# Shaping a nanobody against aminoglycoside-2''-adenylyltransferase

The target is bacterial aminoglycoside-2''-adenylyltransferase: MRTDIDNWMPITVSRIYEVFSEIPISWCIAGGWALDLHLGNKSRQHSDIDVIIIRKDQLVAYQFLKRDWTLYKAKDGKLMIWEEGEFLNSTNDVWVSKNNNSPWAFQIMLIDSEESCWIYKREKSIKRAINEIFLRTPEGIPYLKPEVQLLYKAGSSQVREKDYNDFQTILPILSLEEKEWLKLSLKQQFPEGHAWVKYLN

The starting binder is a nanobody of 114 residues: QVQLVETGGGLVQPGGSLRLSCTASGFTFSSYLMTWYRQAPGKQRELVAVINDDGSSTNYTDSVRGRFTISRDNTKNMVYLQMNSLKPEDTAVYYCNVRGYMSWGQGTQVTVSS

Computed backbone of the complex, before any changes:
Amino acid sequence: MRTDIDNWMPITVSRIYEVFSEIPISWCIAGGWALDLHLGNKSRQHSDIDVIIIRKDQLVAYQFLKRDWTLYKAKDGKLMIWEEGEFLNSTNDVWVSKNNNSPWAFQIMLIDSEESCWIYKREKSIKRAINEIFLRTPEGIPYLKPEVQLLYKAGSSQVREKDYNDFQTILPILSLEEKEWLKLSLKQQFPEGHAWVKYLN
Amino acid sequence: QVQLVETGGGLVQPGGSLRLSCTASGFTFSSYLMTWYRQAPGKQRELVAVINDDGSSTNYTDSVRGRFTISRDNTKNMVYLQMNSLKPEDTAVYYCNVRGYMSWGQGTQVTVSS
């Protein structure tokens, strides 16, 4: 069990691409790095780096990563070894380090799917085909679509100041379709209103 | 391999005009949003203008709105920035970029000086 939750030395986007390039399952960059990839510019320092893996593919991801990496289940501020053959039903976050004594290198976010659609866990009526929720850089690096990433940031129980700043930074390059999708999704999750909706005209 | 080459910069008097060009290669140009950024000495690189993949939608930072026009020609893989009514505060190196490309070319210097 590890409790060193602040011990991050995240690897680069390029290194993530090298690690995951041959994996035989869907994956993409997520988090603040997904938004910066969409911008084509590093807008701020990032303390971590996130990779999305579909929950049903987790054991393929485990077998692919276990040779070079140590994988930890993250829940309630505790980080426990992910055991070989253990299927994670409720855990959403896996933290990855080189070995038991190394800083955290990247984080895996396990997302849910149904019939080739991504299912948004916080409001399950929000779903999209998995092949429609990511984009690629010109070099081929997959990343989560900005409106989907912003939904995760806005829909969190605690919307941090950096999440609002990320939203304002990316807002000028969102398409009308992306804004409309995010607006409708936020109204669906928060029928009483959400502070970001007023910027999504 | 992605390549973005900016041209058209130069020295111009206040109130003058310049047209910047960006030649793009190494990716499917017509599928990507394109941007212009600029960086003045000692300042952070800032977004100037955005154009979507087919050119139907544009956006601008407030300081250039009404003076600058971004456009693209998908048959020539070119992005343009028409800069009118230039001011000394527009002095910077100008860079074009493509969605998702985390590297920058040499840019093109624009100097607005009396």

The site has three parts: a helix and the loop after it (target W33 to K42), a region of strand and loop (target L135 to Y143), and a further loop (target P172 to S175). At the start, the nanobody's CDR3 lies across the first two, CDR1 meets the second, and CDR2 meets the third, with framework residues also contributing.

All structures here are models, and every effect on binding is an estimate that no experiment has tested. Numbering runs sequentially along each chain and follows no antibody scheme. Residues belong to the nanobody unless marked as the target's. Each mutant carries one change and is compared with the template, meaning the best design so far.

## The base of CDR3 and the face of CDR2

What does N97D do at the base of CDR3? Predicted affinity is much lower. N97 hydrogen-bonds to the backbone of target G40, whereas the mutant yields no reliable model of the complex. Aspartate is nearly the same shape as asparagine, but it is negatively charged and its side chain cannot donate a hydrogen bond. Either difference could be responsible.

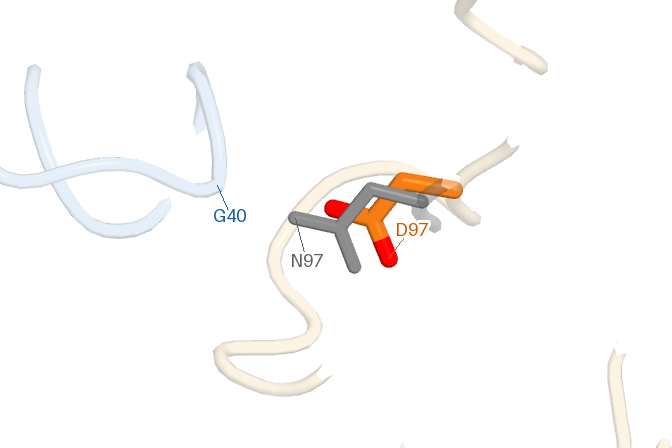
N97D beside target G40, with the old side chain in gray, the new one in orange and the target in blue. Here and below, any dashes link polar atoms that lie close in one sampled model; a bond that most other predictions lack is treated as absent in the text.

How does V98M, one position along, fare? It is predicted to bind worse. V98 rests against target P138, and with methionine the binder cannot be placed with confidence. A compact, branched side chain may suit this spot better than a long, flexible one.

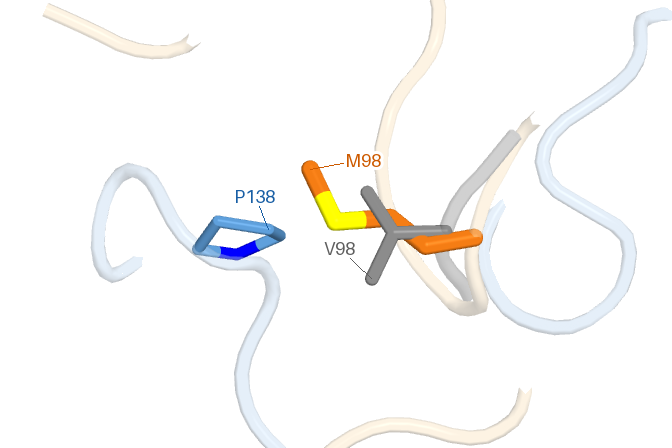
V98M shown with target P138.

What follows from V50Y in CDR2? Predicted affinity is far lower. V50 makes a nonpolar contact with target I173, while the tyrosine mutant has no dependable pose. The ring may be too large for the space that valine fills.

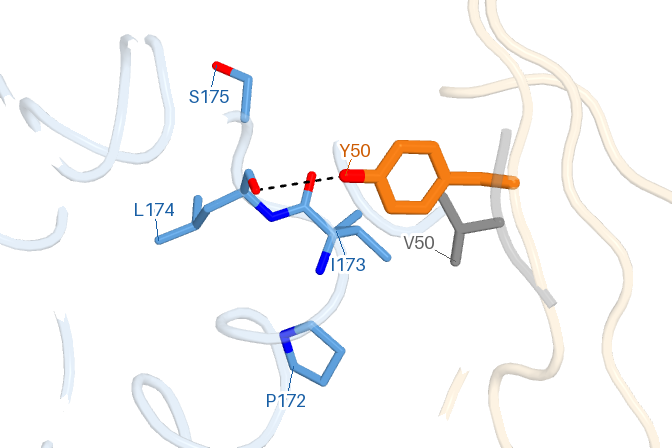
V50Y beside target P172 to S175.

And N52W, also in CDR2? This mutant is predicted to bind much better and becomes the template. N52 has no lasting contact with the target, but W52 lies against target I173, L174 and S175. Its broad indole ring probably covers surface that asparagine leaves unused. Elsewhere, Y32 gains a hydrogen bond to the backbone of target T137, and R99 gains one to the backbone of target R136.

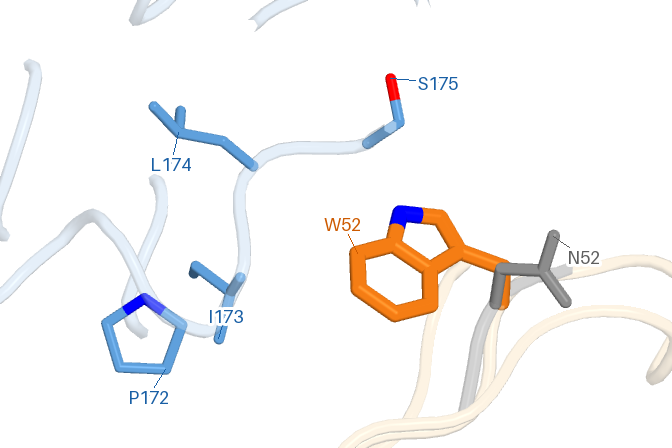
N52W beside target P172 to S175.

What does N97R do in CDR3? Predicted affinity is essentially unchanged, and the template keeps N97. Arginine preserves the hydrogen bond to the backbone of target G40. R99 gains contact with target Y143, but Y32 loses its hold on target T137, and Y37 loses its bond to the backbone of target L39. Asparagine and arginine can both donate hydrogen bonds and aspartate cannot, which suggests that position 97 needs a donor.

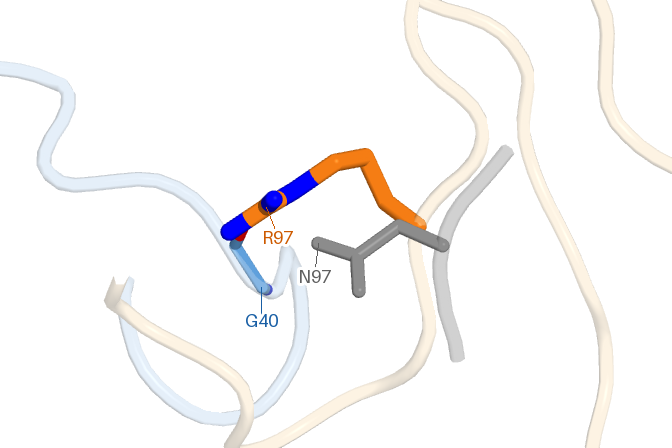
N97R shown with target G40.

## CDR3 at the end of the target's helix

How does M102F, late in CDR3, compare? Predicted affinity is higher, and the change joins W52 in the template. M102 touches target D36, L37, G40, N41 and K42, and phenylalanine keeps all of these but the last. A flat, rigid ring may sit better on the end of the helix than a flexible chain does. Nearby, N97 settles against target G40 and R99 against target Y143, while Y32 loses its bond to target T137 and Y101 leaves target E139.

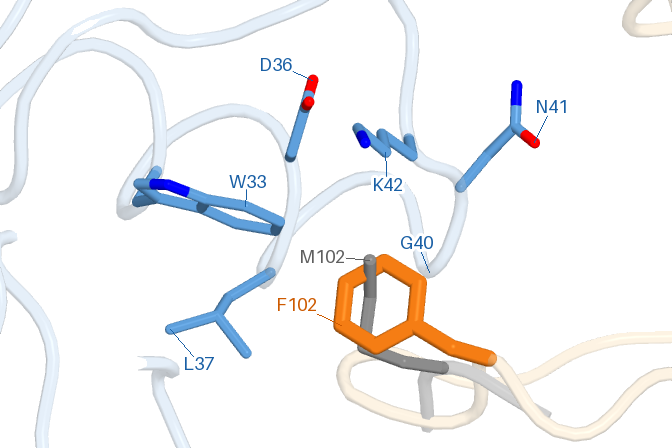
M102F among target W33, D36, L37 and G40 to K42.

What about F102L at the same position? The mutant is predicted to bind worse, so F102 stays. Leucine still meets target L37, G40 and N41, but exchanges target D36 for W33. The packing of N97 on target G40 and of R99 on target Y143 disappears, although Y32 gains hydrogen bonds and Y101 returns to target E139. With both methionine and leucine behind phenylalanine, ring shape seems to matter beyond simple hydrophobicity.

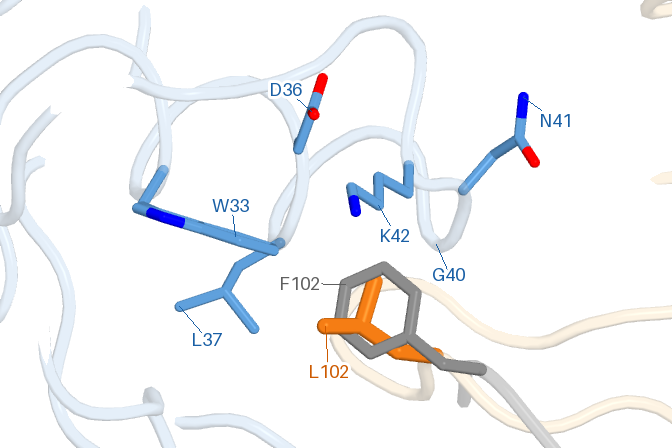
F102L among target W33, D36, L37 and G40 to K42.

## CDR2 and the middle of CDR3

What is the effect of W52R in CDR2? Predicted affinity is lower. Where tryptophan covers target I173, L174 and S175, arginine only grazes the serine. It has the length to reach the loop, but its narrow, charged side chain is probably a poor substitute for a broad nonpolar face.

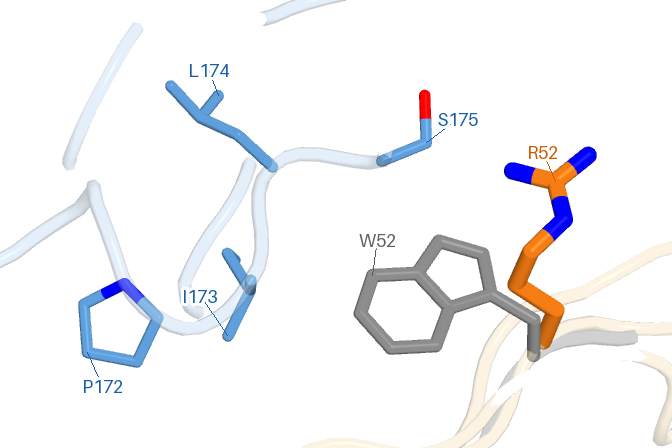
W52R beside target P172 to S175.

How does N59E, further along CDR2, turn out? It is predicted to bind worse. N59 hydrogen-bonds to the backbone of target P172, whereas glutamate merely rests against that residue. A proline backbone offers only its carbonyl oxygen, so its partner must be a donor, which a charged glutamate is not. That probably accounts for the result. L47 also loses contact with target I173, while F102 picks up target W33.

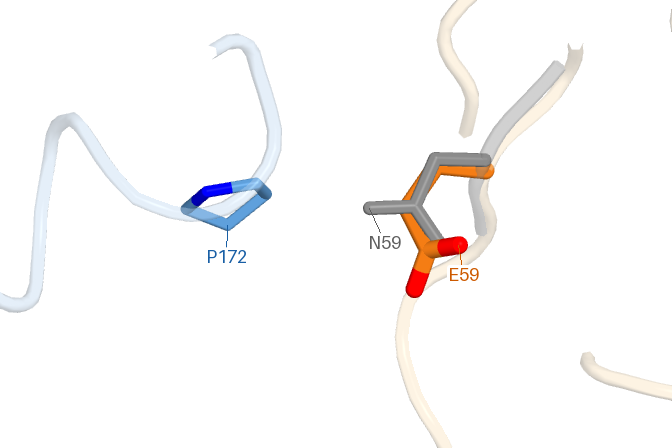
N59E shown with target P172.

What happens with G100W in the middle of CDR3? Predicted affinity is much lower. G100 forms a backbone-to-backbone hydrogen bond with target L37, and the tryptophan mutant gives no trustworthy pose. Such a bond brings the two chains close together, likely leaving no room for a large ring.

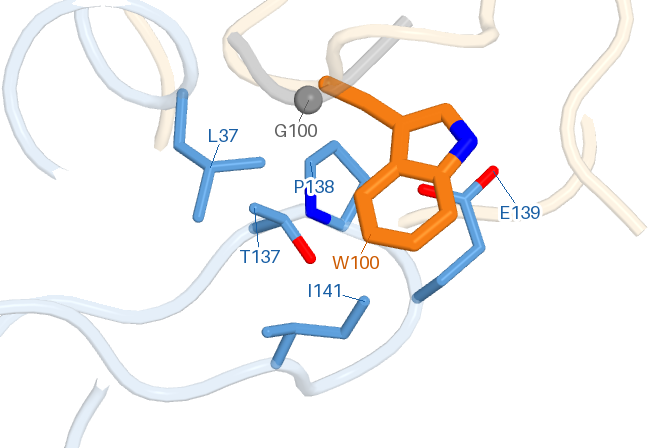
G100W among target L37, T137, P138, E139 and I141.

Where does W52N, a return to the starting residue, leave the design? It is predicted to bind far worse. The contacts with target I173, L174 and S175 vanish, and asparagine finds no stable replacement. F102 additionally reaches target W33 and K42, evidently without making up the loss. The advantage of tryptophan therefore holds with either methionine or phenylalanine at position 102.

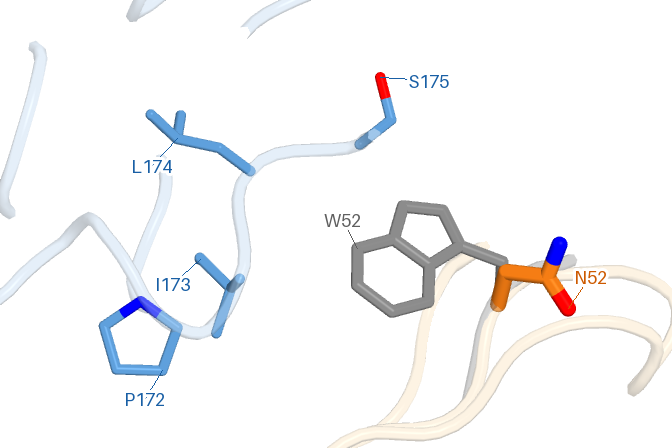
W52N beside target P172 to S175.

## CDR1

What does L33T do in CDR1? Predicted affinity is far lower. L33 only brushes target H38 and I173, and threonine makes no consistent contact. N97 and R99 lose their packing on target G40 and Y143, while Y32 and Y101 gain contacts. The light touch of L33 hardly explains so large an effect. One possibility is that leucine supports neighboring binder residues between two parts of the site.

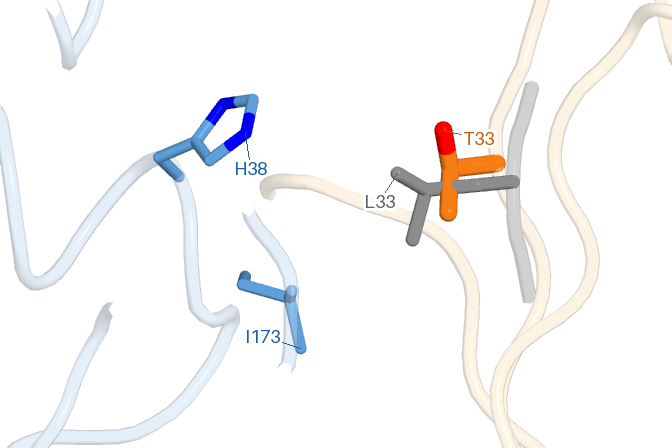
L33T shown with target H38 and I173.

And Y32S, next door? This mutant is predicted to bind much worse. The ring of Y32 lies against target T137 and P138, and serine holds neither. V2 also loses target P138, and N97 no longer packs against target G40, though F102 gains contacts. Aromatic rings pair well with proline, and serine probably leaves that surface uncovered.

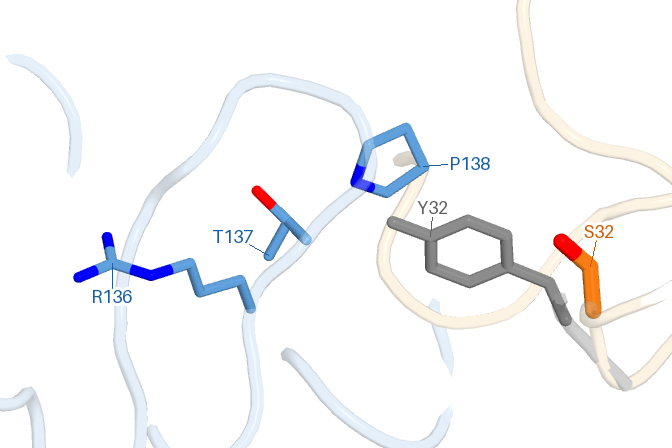
Y32S beside target R136, T137 and P138.

## CDR3 and CDR2 across the site

How does G100V fare in CDR3? Predicted affinity is much lower. The backbone bond to target L37 is gone, replaced by faint contacts with target H38, G40, P138, E139 and Y143. The neighboring R99 loses its bond to target R136 and its packing on target Y143, and V2 leaves target P138. Even a modest branched side chain appears to push the loop out of place.

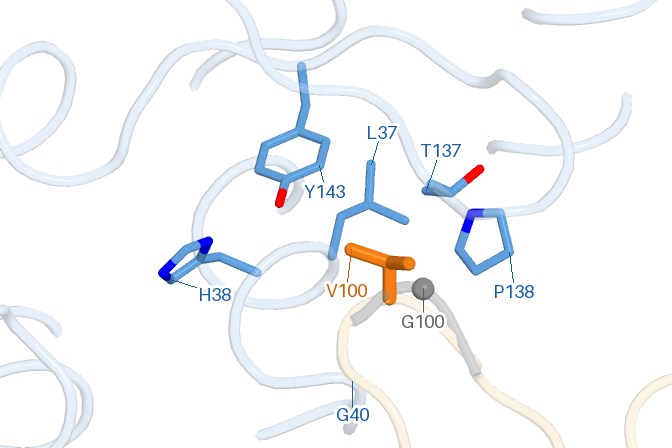
G100V among target L37, H38, G40, T137, P138 and Y143.

What about G100S? It is predicted to bind far worse. Serine forms a hydrogen bond to target E139, but the backbone bond to target L37 is lost. R99 and Y101 find new partners, while N97 lets go of target G40 and F27 of target P138. Since so small a side chain rearranges this much, the loop may depend on the close approach or the backbone angles that glycine allows.

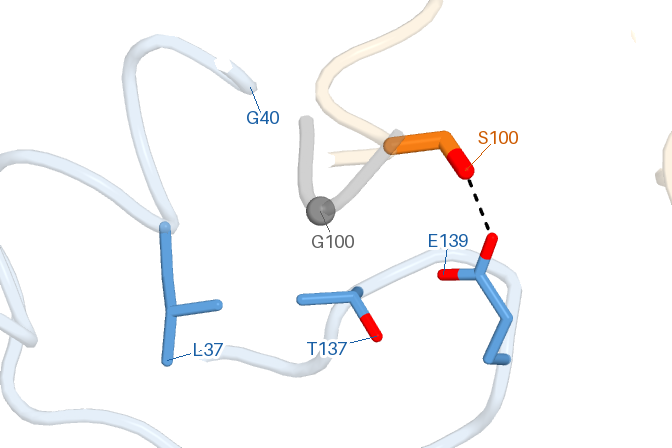
G100S among target L37, G40, T137 and E139.

What comes of W52Y in CDR2? Predicted affinity is far lower. Tyrosine hydrogen-bonds to the backbone of target I173 and L174 and still rests on target S175, and F102 gains target W33. Tryptophan's packing on the two nonpolar residues may be worth more than these polar bonds. The contacts do not explain why tyrosine costs more than arginine, which hardly reaches the loop.

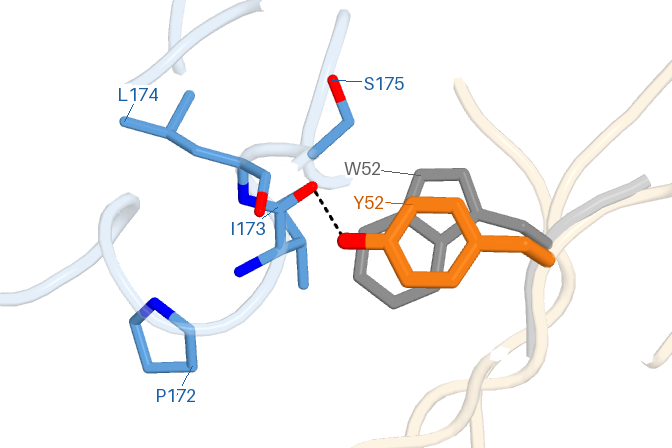
W52Y beside target P172 to S175.

How does R99G in CDR3 compare with the template? It is predicted to bind worse. R99 lies against target H38 and Y143, and hydrogen-bonds both to that tyrosine and to the backbone of target R136. Glycine retains only glancing contacts with target L37, H38, G40 and P138. Y32 gains backbone bonds to target R136 and T137, but these apparently cannot replace a long side chain that links the helix to the strands.

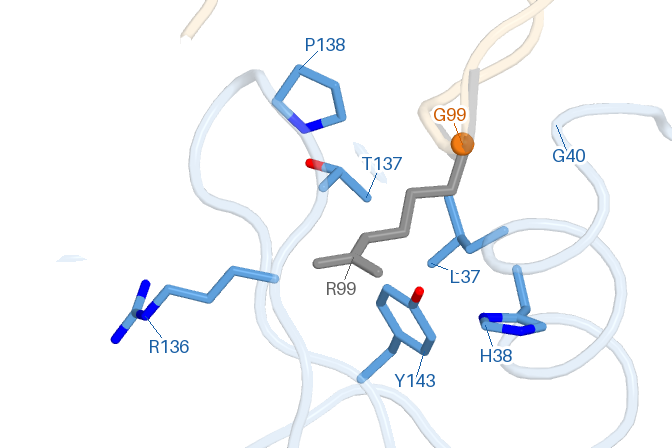
R99G among target L37, H38, G40, R136 to P138 and Y143.

What is the result of G100E? Predicted affinity is much lower. In place of a complex with glycine bonded to the backbone of target L37, the model offers no convincing arrangement. Repulsion from target E139 could contribute, but neutral side chains also cost heavily here, so the likelier common cause is having a side chain at all.

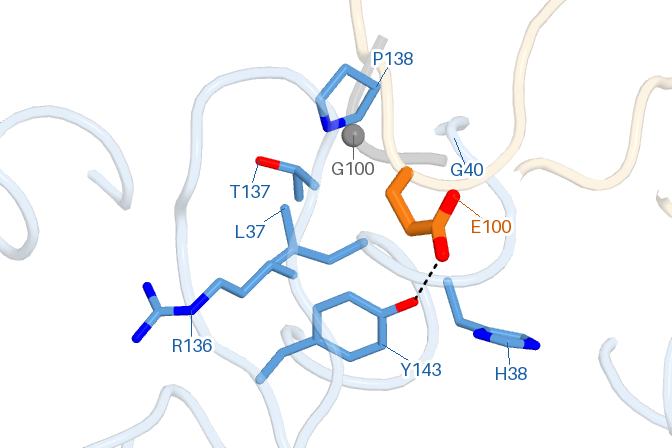
G100E among target L37, H38, G40, R136 to P138 and Y143.

## What the target wants

The best design carries N52W and M102F. It is predicted to bind much better than the starting nanobody, and its interface is modeled with confidence.

Its sequence is: QVQLVETGGGLVQPGGSLRLSCTASGFTFSSYLMTWYRQAPGKQRELVAVIWDDGSSTNYTDSVRGRFTISRDNTKNMVYLQMNSLKPEDTAVYYCNVRGYFSWGQGTQVTVSS

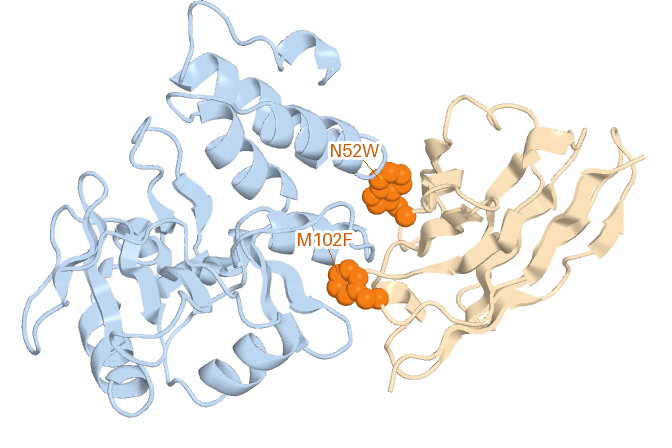
The final complex, with the target in pale blue, the binder in pale orange and the changed side chains, W52 and F102, as orange spheres.

Along the target's P172 to S175 loop, the predictions favor tryptophan at binder position 52, the source of the largest gain. Asparagine, arginine and even tyrosine fall short of it. Beside it, they favor a compact valine at 50 against target I173 and a hydrogen-bond donor at 59 for the backbone of target P172.

At the end of the target's helix, they favor glycine at 100, bonded backbone to backbone with target L37, and phenylalanine at 102. Position 97 appears to need a donor for target G40, with asparagine and arginine about equal. Framework residues Y37 and W104 also meet target N41, but are not varied here.

Around target R136 to Y143, the predictions favor the ring of Y32 and the compact V98 against target P138, with R99 bridging across to the helix. They also favor keeping L33, despite its slight direct contact.

The changes to avoid, according to these models, are side chains at 100, acidic residues at 97 or 59, added bulk at 50 or 98, and smaller residues at 32, 33 or 99. A new hydrogen bond is not enough to justify a change, since both S100 and Y52 add such bonds and are predicted to bind far worse.